# Nanobody substitutions against an Arthrobacter MarR-family regulator

The starting design was a 119-residue nanobody resting against a largely helical surface of a MarR-family DNA-binding transcriptional regulator from Arthrobacter. All structures and outcomes here were computed rather than measured.

Target sequence: MPMGYWVRRLDASLQAQLDSTLARVHLSRRQWQVLDTLSAAPVTPAEIRDALRPFNAADGGGGQERDLAALVRRGLVLLLDDRLALTEAGSALRSEAAGLVEAARRELTAGIGADEYSIAVSVLERMSNNADRLASR

Starting design: QVQLVESGGGLVQAGGTLKLSCAASGSLSNFLIMAWYRQAPGKQRELVASILSTGSTNYADSVKGRFTISKDNAENTLYLRMNSLKPEDTAVYYCKALRREFFGSVEYWGQGTQVTVSS

Here is the predicted structure of the unmutated complex.
């Protein structure tokens, strides 16, 4: 099977597995991405939108706002001085979800060496950059 | 696997300057956020400064105007330039990086470098 078949199949399988994993902790994929990003540092809503844009399907301007509002209502995220930050409960839930995600990642990469994985990522990144250059002509 | 190694700590007089470095074993292009944390004896580890992949920076109020976070993608190194050091800046300083992976990010920490500011 050619590369395009494997890329599409893997992407679909990874998305389904992530959704299944996050359902165990009552998080959507978008909510997980927000909590995961905020675990590193407080950021503004604009900064988190820009950082997560490559991972989100295009929609109206309301998708992120709805997810952020839900996280605030659940007591997982707060806005302080124009920056979003995790609450103690948000940090705890993020840590639990991260543990499940890490376990799934280990299973998905079983039998794959770190060097093999790094080469595969490098190849995909380099081909993507080449395609972008061709598209900009 | 990414390793983070801090250097540049040491003993300095109050009012002095230090520059901390955090060398990464891999490319910085995959990091969403890089940050410096510090932990003084008997205290919780606290965020000092952070830099996003976009270049945006954030600082703790206690260091704002005195410390500067920066990165050098060619050298795969994160920096913290610390000016006007005070005894209360005494702590172990840790480099943290959040690397993008499938399913989310992976967190990496350095082992820390000691900064001691004498009066």
């Amino acid at each position: 099977m050619p590369m395009g078949y494997w890329v599409r199949r893997l992407d679909a399988s990874l998305q389904a597995q992530l959704d299944s994993t996050l359902a165990r902790v009552h998080l959507s994929r978008r909510q997980w991405q927000v909590l995961d990003t905020l675990s590193a540092a407080p950021v503004t809503p604009a900064e988190i939108r820009d950082a997560l844009r490559p991972f989100n399907a295009a929609d109206g301007g309301g998708g992120q706002e709805r997810d952020l509002a839900a996280l605030v209502r659940r007591g997982l995220v707060l806005l302080l001085d124009d920056r979003l930050a995790l609450t103690e409960a948000g940090s705890a839930l993020r840590s639990e979800a991260a543990g499940l995600v890490e376990a799934a990642r280990r299973e998905l990469t079983a039998g794959i060496g770190a060097d093999e994985y790094s080469i595969a990522v490098s190849v995909l990144e380099r081909m993507s950059n080449n395609a972008d250059r061709l598209a900009s002509r | 696997q990414v390793q983070l190694v801090e250097s540049g700590g040491g003993l300095v007089q109050a009012g002095g300057t230090l520059k901390l470095s955090c060398a990464a074993s891999g490319s910085l292009s995959n990091f969403l956020i890089m940050a410096w944390y510090r932990q003084a004896p008997g205290k919780q580890r606290e965020l000092v400064a952070s830099i996003l992949s976009t270049g945006s920076t954030n600082y703790a109020d206690s260091v704002k105007g005195r410390f500067t976070i920066s990165k050098d993608n060619a050298e795969n190194t994160l920096y913290l330039r610390m000016n006007s050091l005070k005894p209360e800046d005494t702590a172990v300083y840790y480099c943290k990086a959040l690397r993008r992976e499938f399913f989310g990010s992976v967190e990496y920490w350095g082992q820390g470098t000691q900064v001691t500011v004498s009066s």

Numbering is sequential along each chain, without an antibody scheme, and residues belong to the binder unless marked as the target's. CDR3 set F102 and F103 against a hydrophobic patch around target L14 and L108, while S105 hydrogen-bonded to target D36. CDR1 lay on target T37 and A40, and CDR2 reached target E47 and R83.

## F102→Y, F103→R and G104→D

Both phenylalanines sat on the hydrophobic patch, while G104 grazed the target. The predicted verdict was an impaired binder, so the starting design remained the working design.

Y102 kept only target L14. R103 formed a salt bridge with target D11 but approached target R29, and D104 paired with target R105. The salt bridges probably could not repay the lost hydrophobic burial.

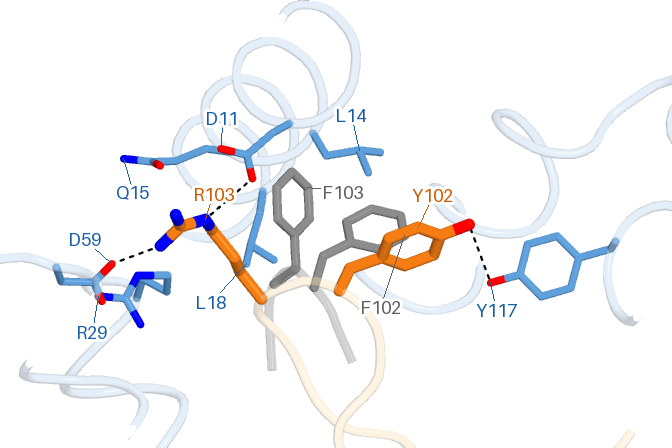
F103→R and F102→Y near target D11, L14 and R29, with the old binder overlaid on the new pose, old side chains gray, new ones orange and target residues blue. These views use one predicted model apiece and draw its polar contacts as dashes; the description keeps to bonds found in a majority of the models.

## L98→N, R99→L and E101→Y

L98 touched target A40, R99 had no stable partner, and E101 contacted target R105 and Y117. Predicted binding was stronger, and this candidate became the working design.

N98 stayed on target A40, while L99 and Y101 made no lasting contact. F102 traded packing on target R105 and T109 for target Q15 and L18. These contacts did not explain the gain.

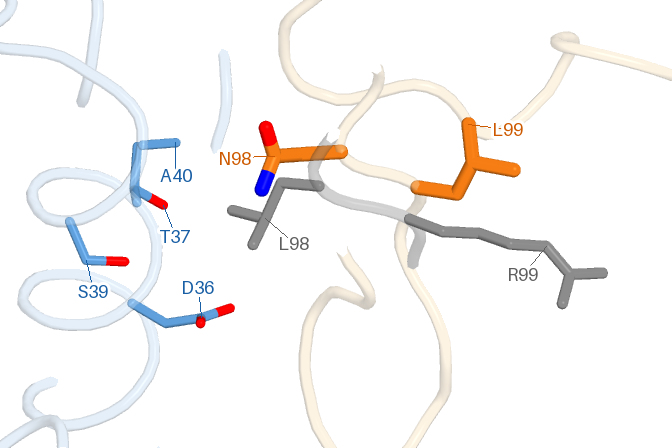
L98→N and R99→L with target D36, T37, S39 and A40.

## S56→Y, R100→K and F102→N

S56 hydrogen-bonded to target E47 and R100 to the backbone of target A51, while F102 lay against target L14, Q15 and L18. Relative to the working design, the candidate was modelled as a far poorer binder.

Y56 added a hydrogen bond to target D50, but K100 lacked the backbone bond and N102 only brushed target L18. A small polar amide probably suited the hydrophobic patch badly.

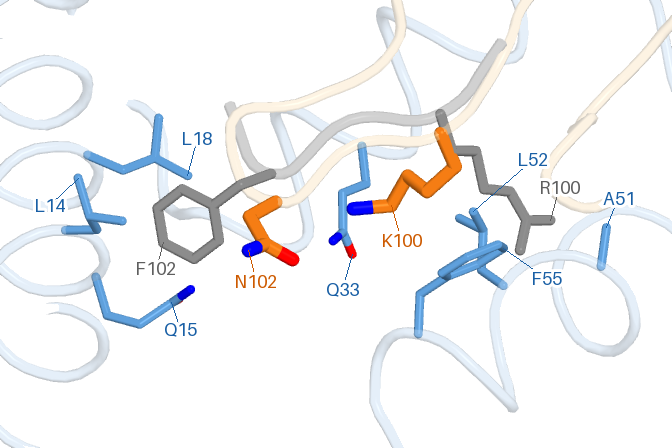
R100→K and F102→N with target L14, L18, A51 and F55.

## F102→I and F103→L

Both rings contacted target L14 and L18, with F103 also reaching target V101 and L108. Under these substitutions, computed binding was essentially unaffected, and the working design stood.

I102 met target L14 and R105, while L103 covered much of the patch and kept the backbone hydrogen bond to target W32. Aliphatic side chains could apparently replace aromatic ones here.

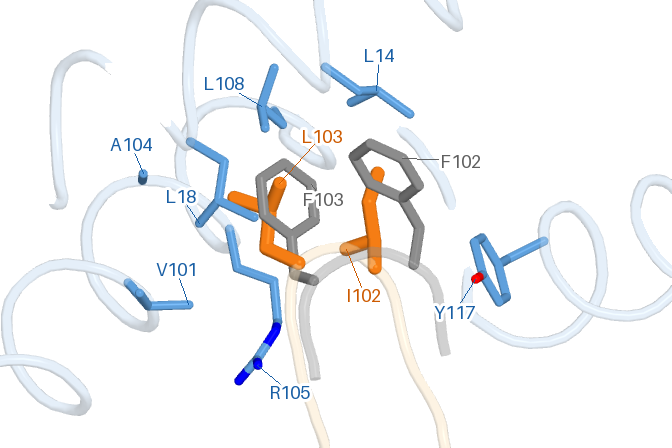
F102→I and F103→L among target L14, L18, V101 and L108.

## L32→I, I33→L and R100→K

L32 rested on target T37, I33 on target A40, and R100 on target A51 and F55. The computed verdict was impaired binding.

I32 moved to target L52 and F55, L33 kept its partner, and K100 again lacked the bond to target A51. K96 and N98 also lost target A40, suggesting that even conservative changes could unsettle this region.

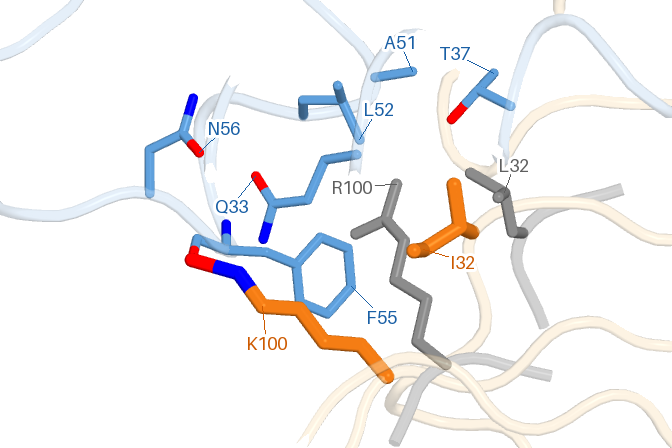
L32→I and R100→K beside target T37, A51, L52 and F55.

## L32→T, N58→W and S105→R

L32 touched target T37, while N58 and S105 hydrogen-bonded to target R83 and D36, respectively. Binding after these substitutions was predicted to be weaker.

The pose shifted, leaving T32 in marginal contact and W58 on target A41 and P42. Binder R105 lost the serine's bonds and sat near target R105, so charge repulsion may have contributed.

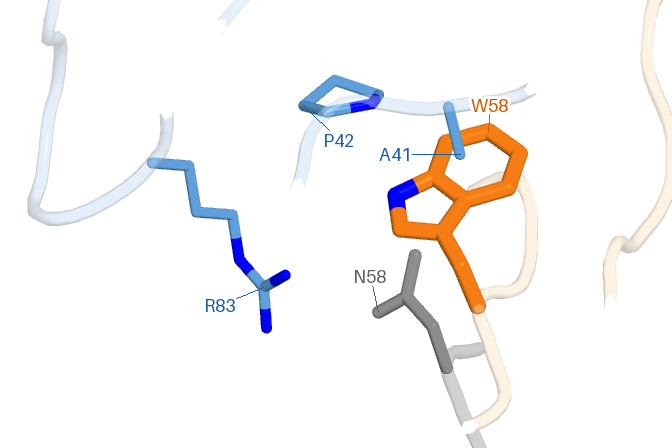
N58→W near target A41, P42 and R83.

## I33→L, T54→V and N98→H

I33 and N98 both contacted target A40, and T54 lay against target D50 and A51. The prediction made this a poorer binder than the working design.

L33 and H98 retained target A40, but both V54 and R100 lost their hold on target A51. Loosening there may have accounted for the decline.

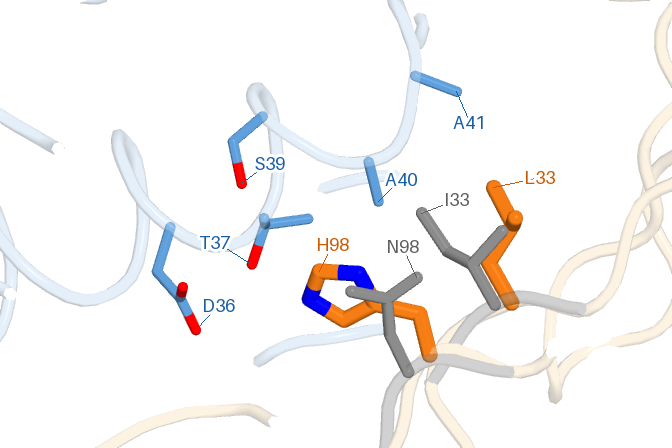
N98→H and I33→L around target T37, S39 and A40.

## L32→F, K96→S and F102→L

L32 sat on target T37, K96 bonded to the backbone of target A40, and F102 occupied the hydrophobic patch. Under these substitutions, modelled binding was worse.

F32 gained contacts, but S96 had no steady partner, L102 only skimmed the target, and F103 lost its bond to target W32. Serine was probably too short to replace lysine, and hydrophobicity alone did not guarantee a fit at position 102.

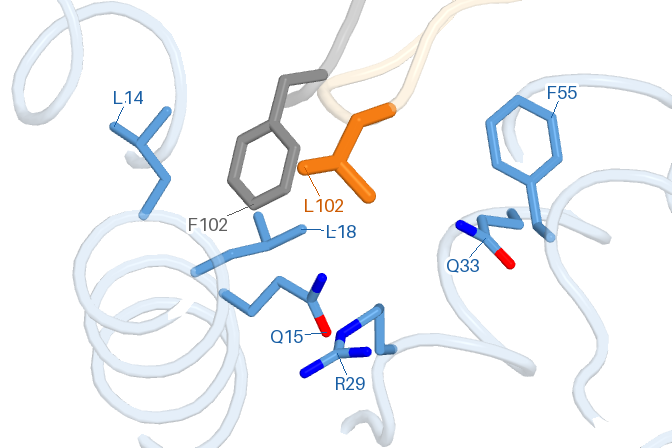
F102→L with target L14, Q15, L18 and R29.

## S53→W, N98→F and G104→N

N98 contacted target A40, while S53 grazed target A51 and G104 grazed target W32 and D36. The predicted verdict was a severely impaired binder.

W53 and F98 both broadened their contacts, while N104 made little. The pose shifted and F102 left target L14 and L18, so the added bulk may have levered CDR3 out of place.

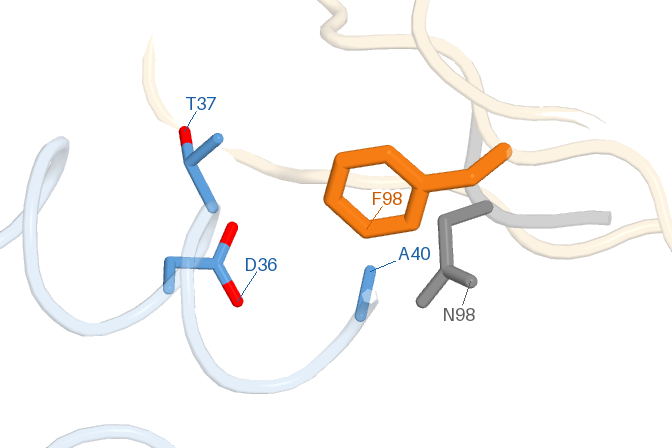
N98→F against target D36, T37 and A40.

## T54→R, R100→Y and V106→Y

T54 touched target D50 and A51, R100 engaged target A51 and F55, and V106 had no regular partner. Predicted binding was much weaker.

In a shifted pose, Y106 hydrogen-bonded to target R105, but R54 approached target R53 and Y100 lacked the bond to target A51. Repulsion and lost anchoring plausibly outweighed the new contact.

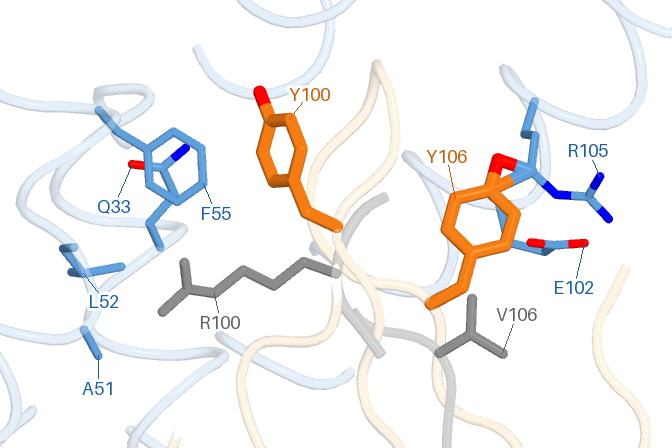
R100→Y and V106→Y with target A51, F55, E102 and R105.

## I33→A and F103→L

I33 rested on target A40, and F103 on target L14, L18, V101 and L108. The candidate was computed to be a better binder than the working design and replaced it.

A33 still reached target A40, and L103 kept target L14, L18 and the bond to target W32. L47 picked up target P42, and K96 bonded to the backbone of target S39. Smaller side chains may have eased seating, though neither substitution was tested alone.

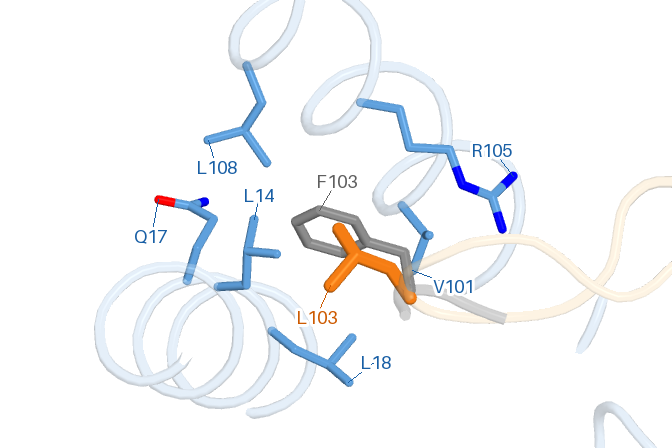
F103→L among target L14, L18, V101 and L108.

## S53→A, S105→T and V106→R

S53 had no steady contact, S105 bonded to target D36 and R105, and V106 brushed target R105. Under these substitutions, predicted binding was better, and all were carried forward.

A53 remained free, while T105 kept the hydrogen bonds and added packing against target D36. R106 formed a salt bridge with target E102 despite lying near target R105. The extra methyl group and the charge pair were both plausible contributors.

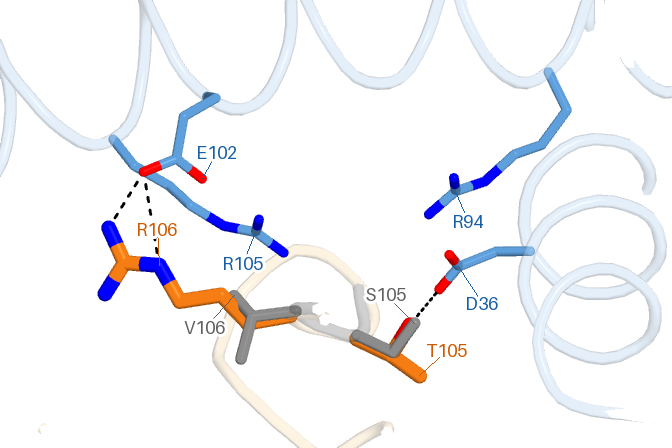
S105→T and V106→R beside target D36, R94, E102 and R105.

## L32→R, G104→S and R106→P

L32 touched target T37, G104 lay lightly against target W32, D36 and R105, and R106 paired with target E102. The computed verdict was a greatly impaired binder.

No reliable pose emerged, so contacts could not explain the loss. Proline necessarily removed the salt bridge and may also have distorted CDR3.

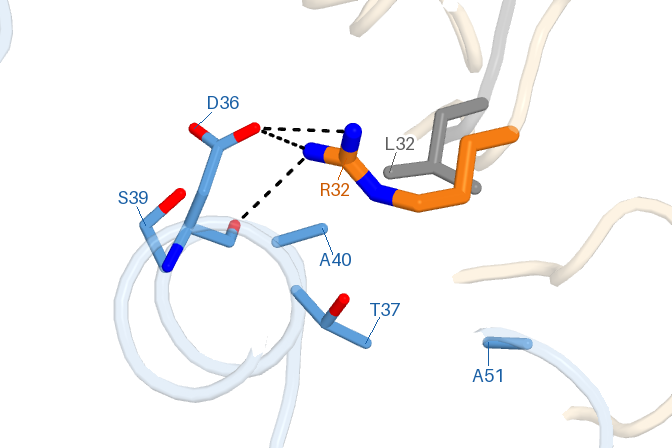
L32→R with target D36, T37 and A40.

## L32→I and R106→P

L32 and R106 contacted target T37 and E102, respectively. Binding after these substitutions was predicted to be far weaker.

The binder again could not be placed with confidence, even with G104 intact. Proline was a likely cause, but L32→I had also appeared in an earlier weaker prediction.

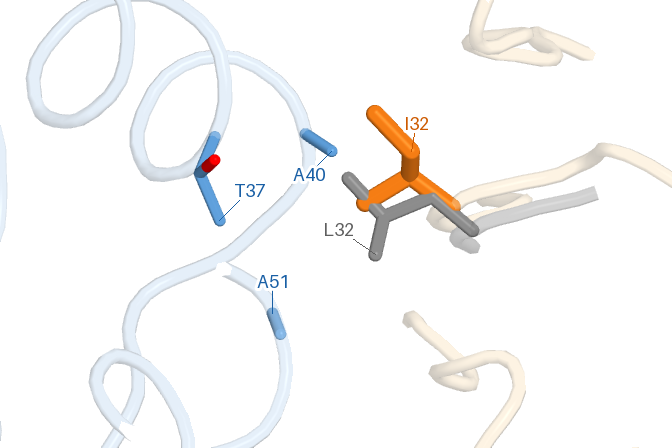
L32→I with target T37, A40 and A51.

## L32→S and G104→R

L32 leaned on target T37, and G104 skirted target W32, D36 and R105. Against the working design, this was modelled as a far poorer binder.

Its placement was too uncertain to assign contacts. Serine offered less nonpolar surface, and arginine may have been crowded or repelled by target R105.

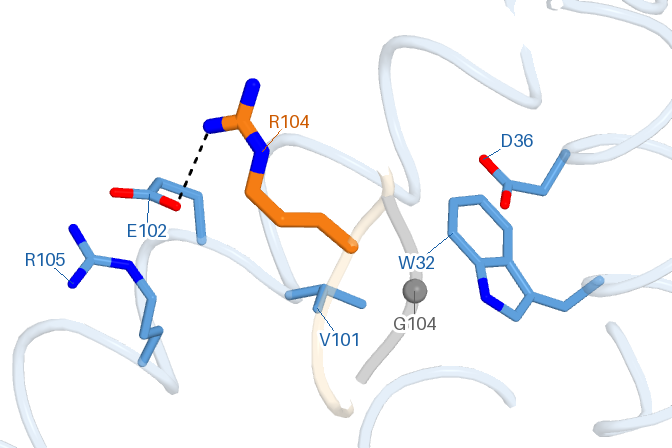
G104→R with target W32, D36 and R105.

## Y101→F and G104→A

Y101 lay against target R105 and Y117, and G104 made only glancing contacts. Under these substitutions, expected binding was much worse.

F101 kept only target R105, A104 pressed on target W32, and F102 lost target T109 and its backbone bond to target R105. The loop may have needed glycine's small size or flexibility, although the missing tyrosine hydroxyl could also have mattered.

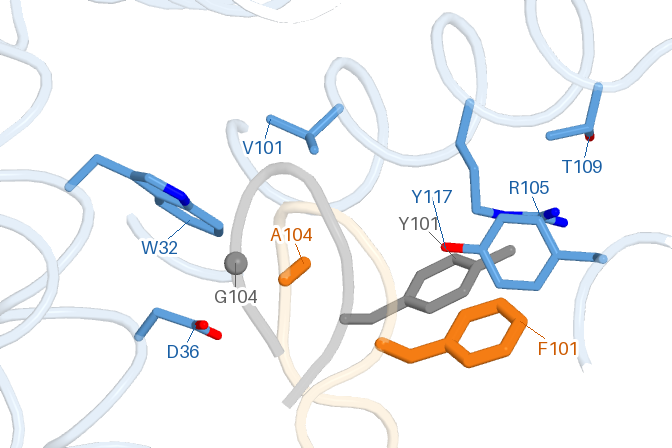
G104→A and Y101→F near target W32, R105, T109 and Y117.

## The resulting design and what the target favored

The best design came from the S53→A, S105→T and V106→R candidate, which also carried I33→A, L98→N, R99→L, E101→Y and F103→L. It was predicted to bind far better than the starting design, with a confidently modelled interface.

Final design: QVQLVESGGGLVQAGGTLKLSCAASGSLSNFLAMAWYRQAPGKQRELVASILATGSTNYADSVKGRFTISKDNAENTLYLRMNSLKPEDTAVYYCKANLRYFLGTREYWGQGTQVTVSS

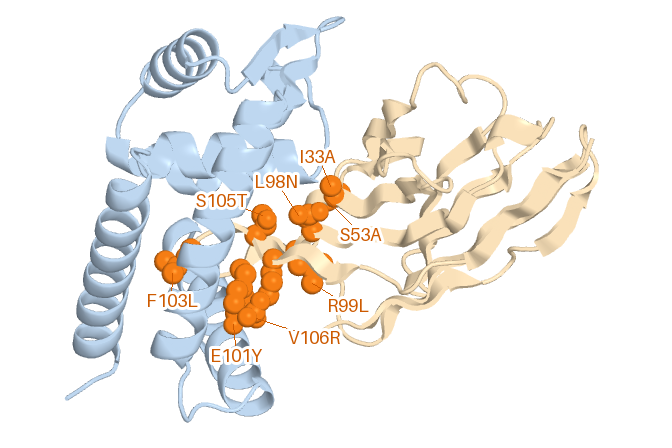
The whole final complex, with the target pale blue, the binder pale orange and side chains that differ from the start as orange spheres.

The predictions favored an interface carried mainly by CDR3, though grouped substitutions left each position's role an inference. The patch around target L14, L18 and L108 suited hydrophobic residues: phenylalanine or possibly isoleucine at binder position 102, and leucine or phenylalanine at 103. Beside them, the models preferred glycine at 104, a small hydroxyl side chain at 105 for target D36, and arginine at 106 for target E102.

The favored supporting contacts were L32 on target T37, a small A33 on target A40, and the long hydrogen-bond donors K96 and R100 reaching the target backbone. Polar S56 and N58 met target E47 and R83.

The predictions disfavored candidates with polar residues at 102 or 103, any tested replacement of L32, R100 or G104, proline at 106, or arginine at 54 or 105 beside a target arginine. Bulky additions that gained local contacts while shifting the pose also fared poorly.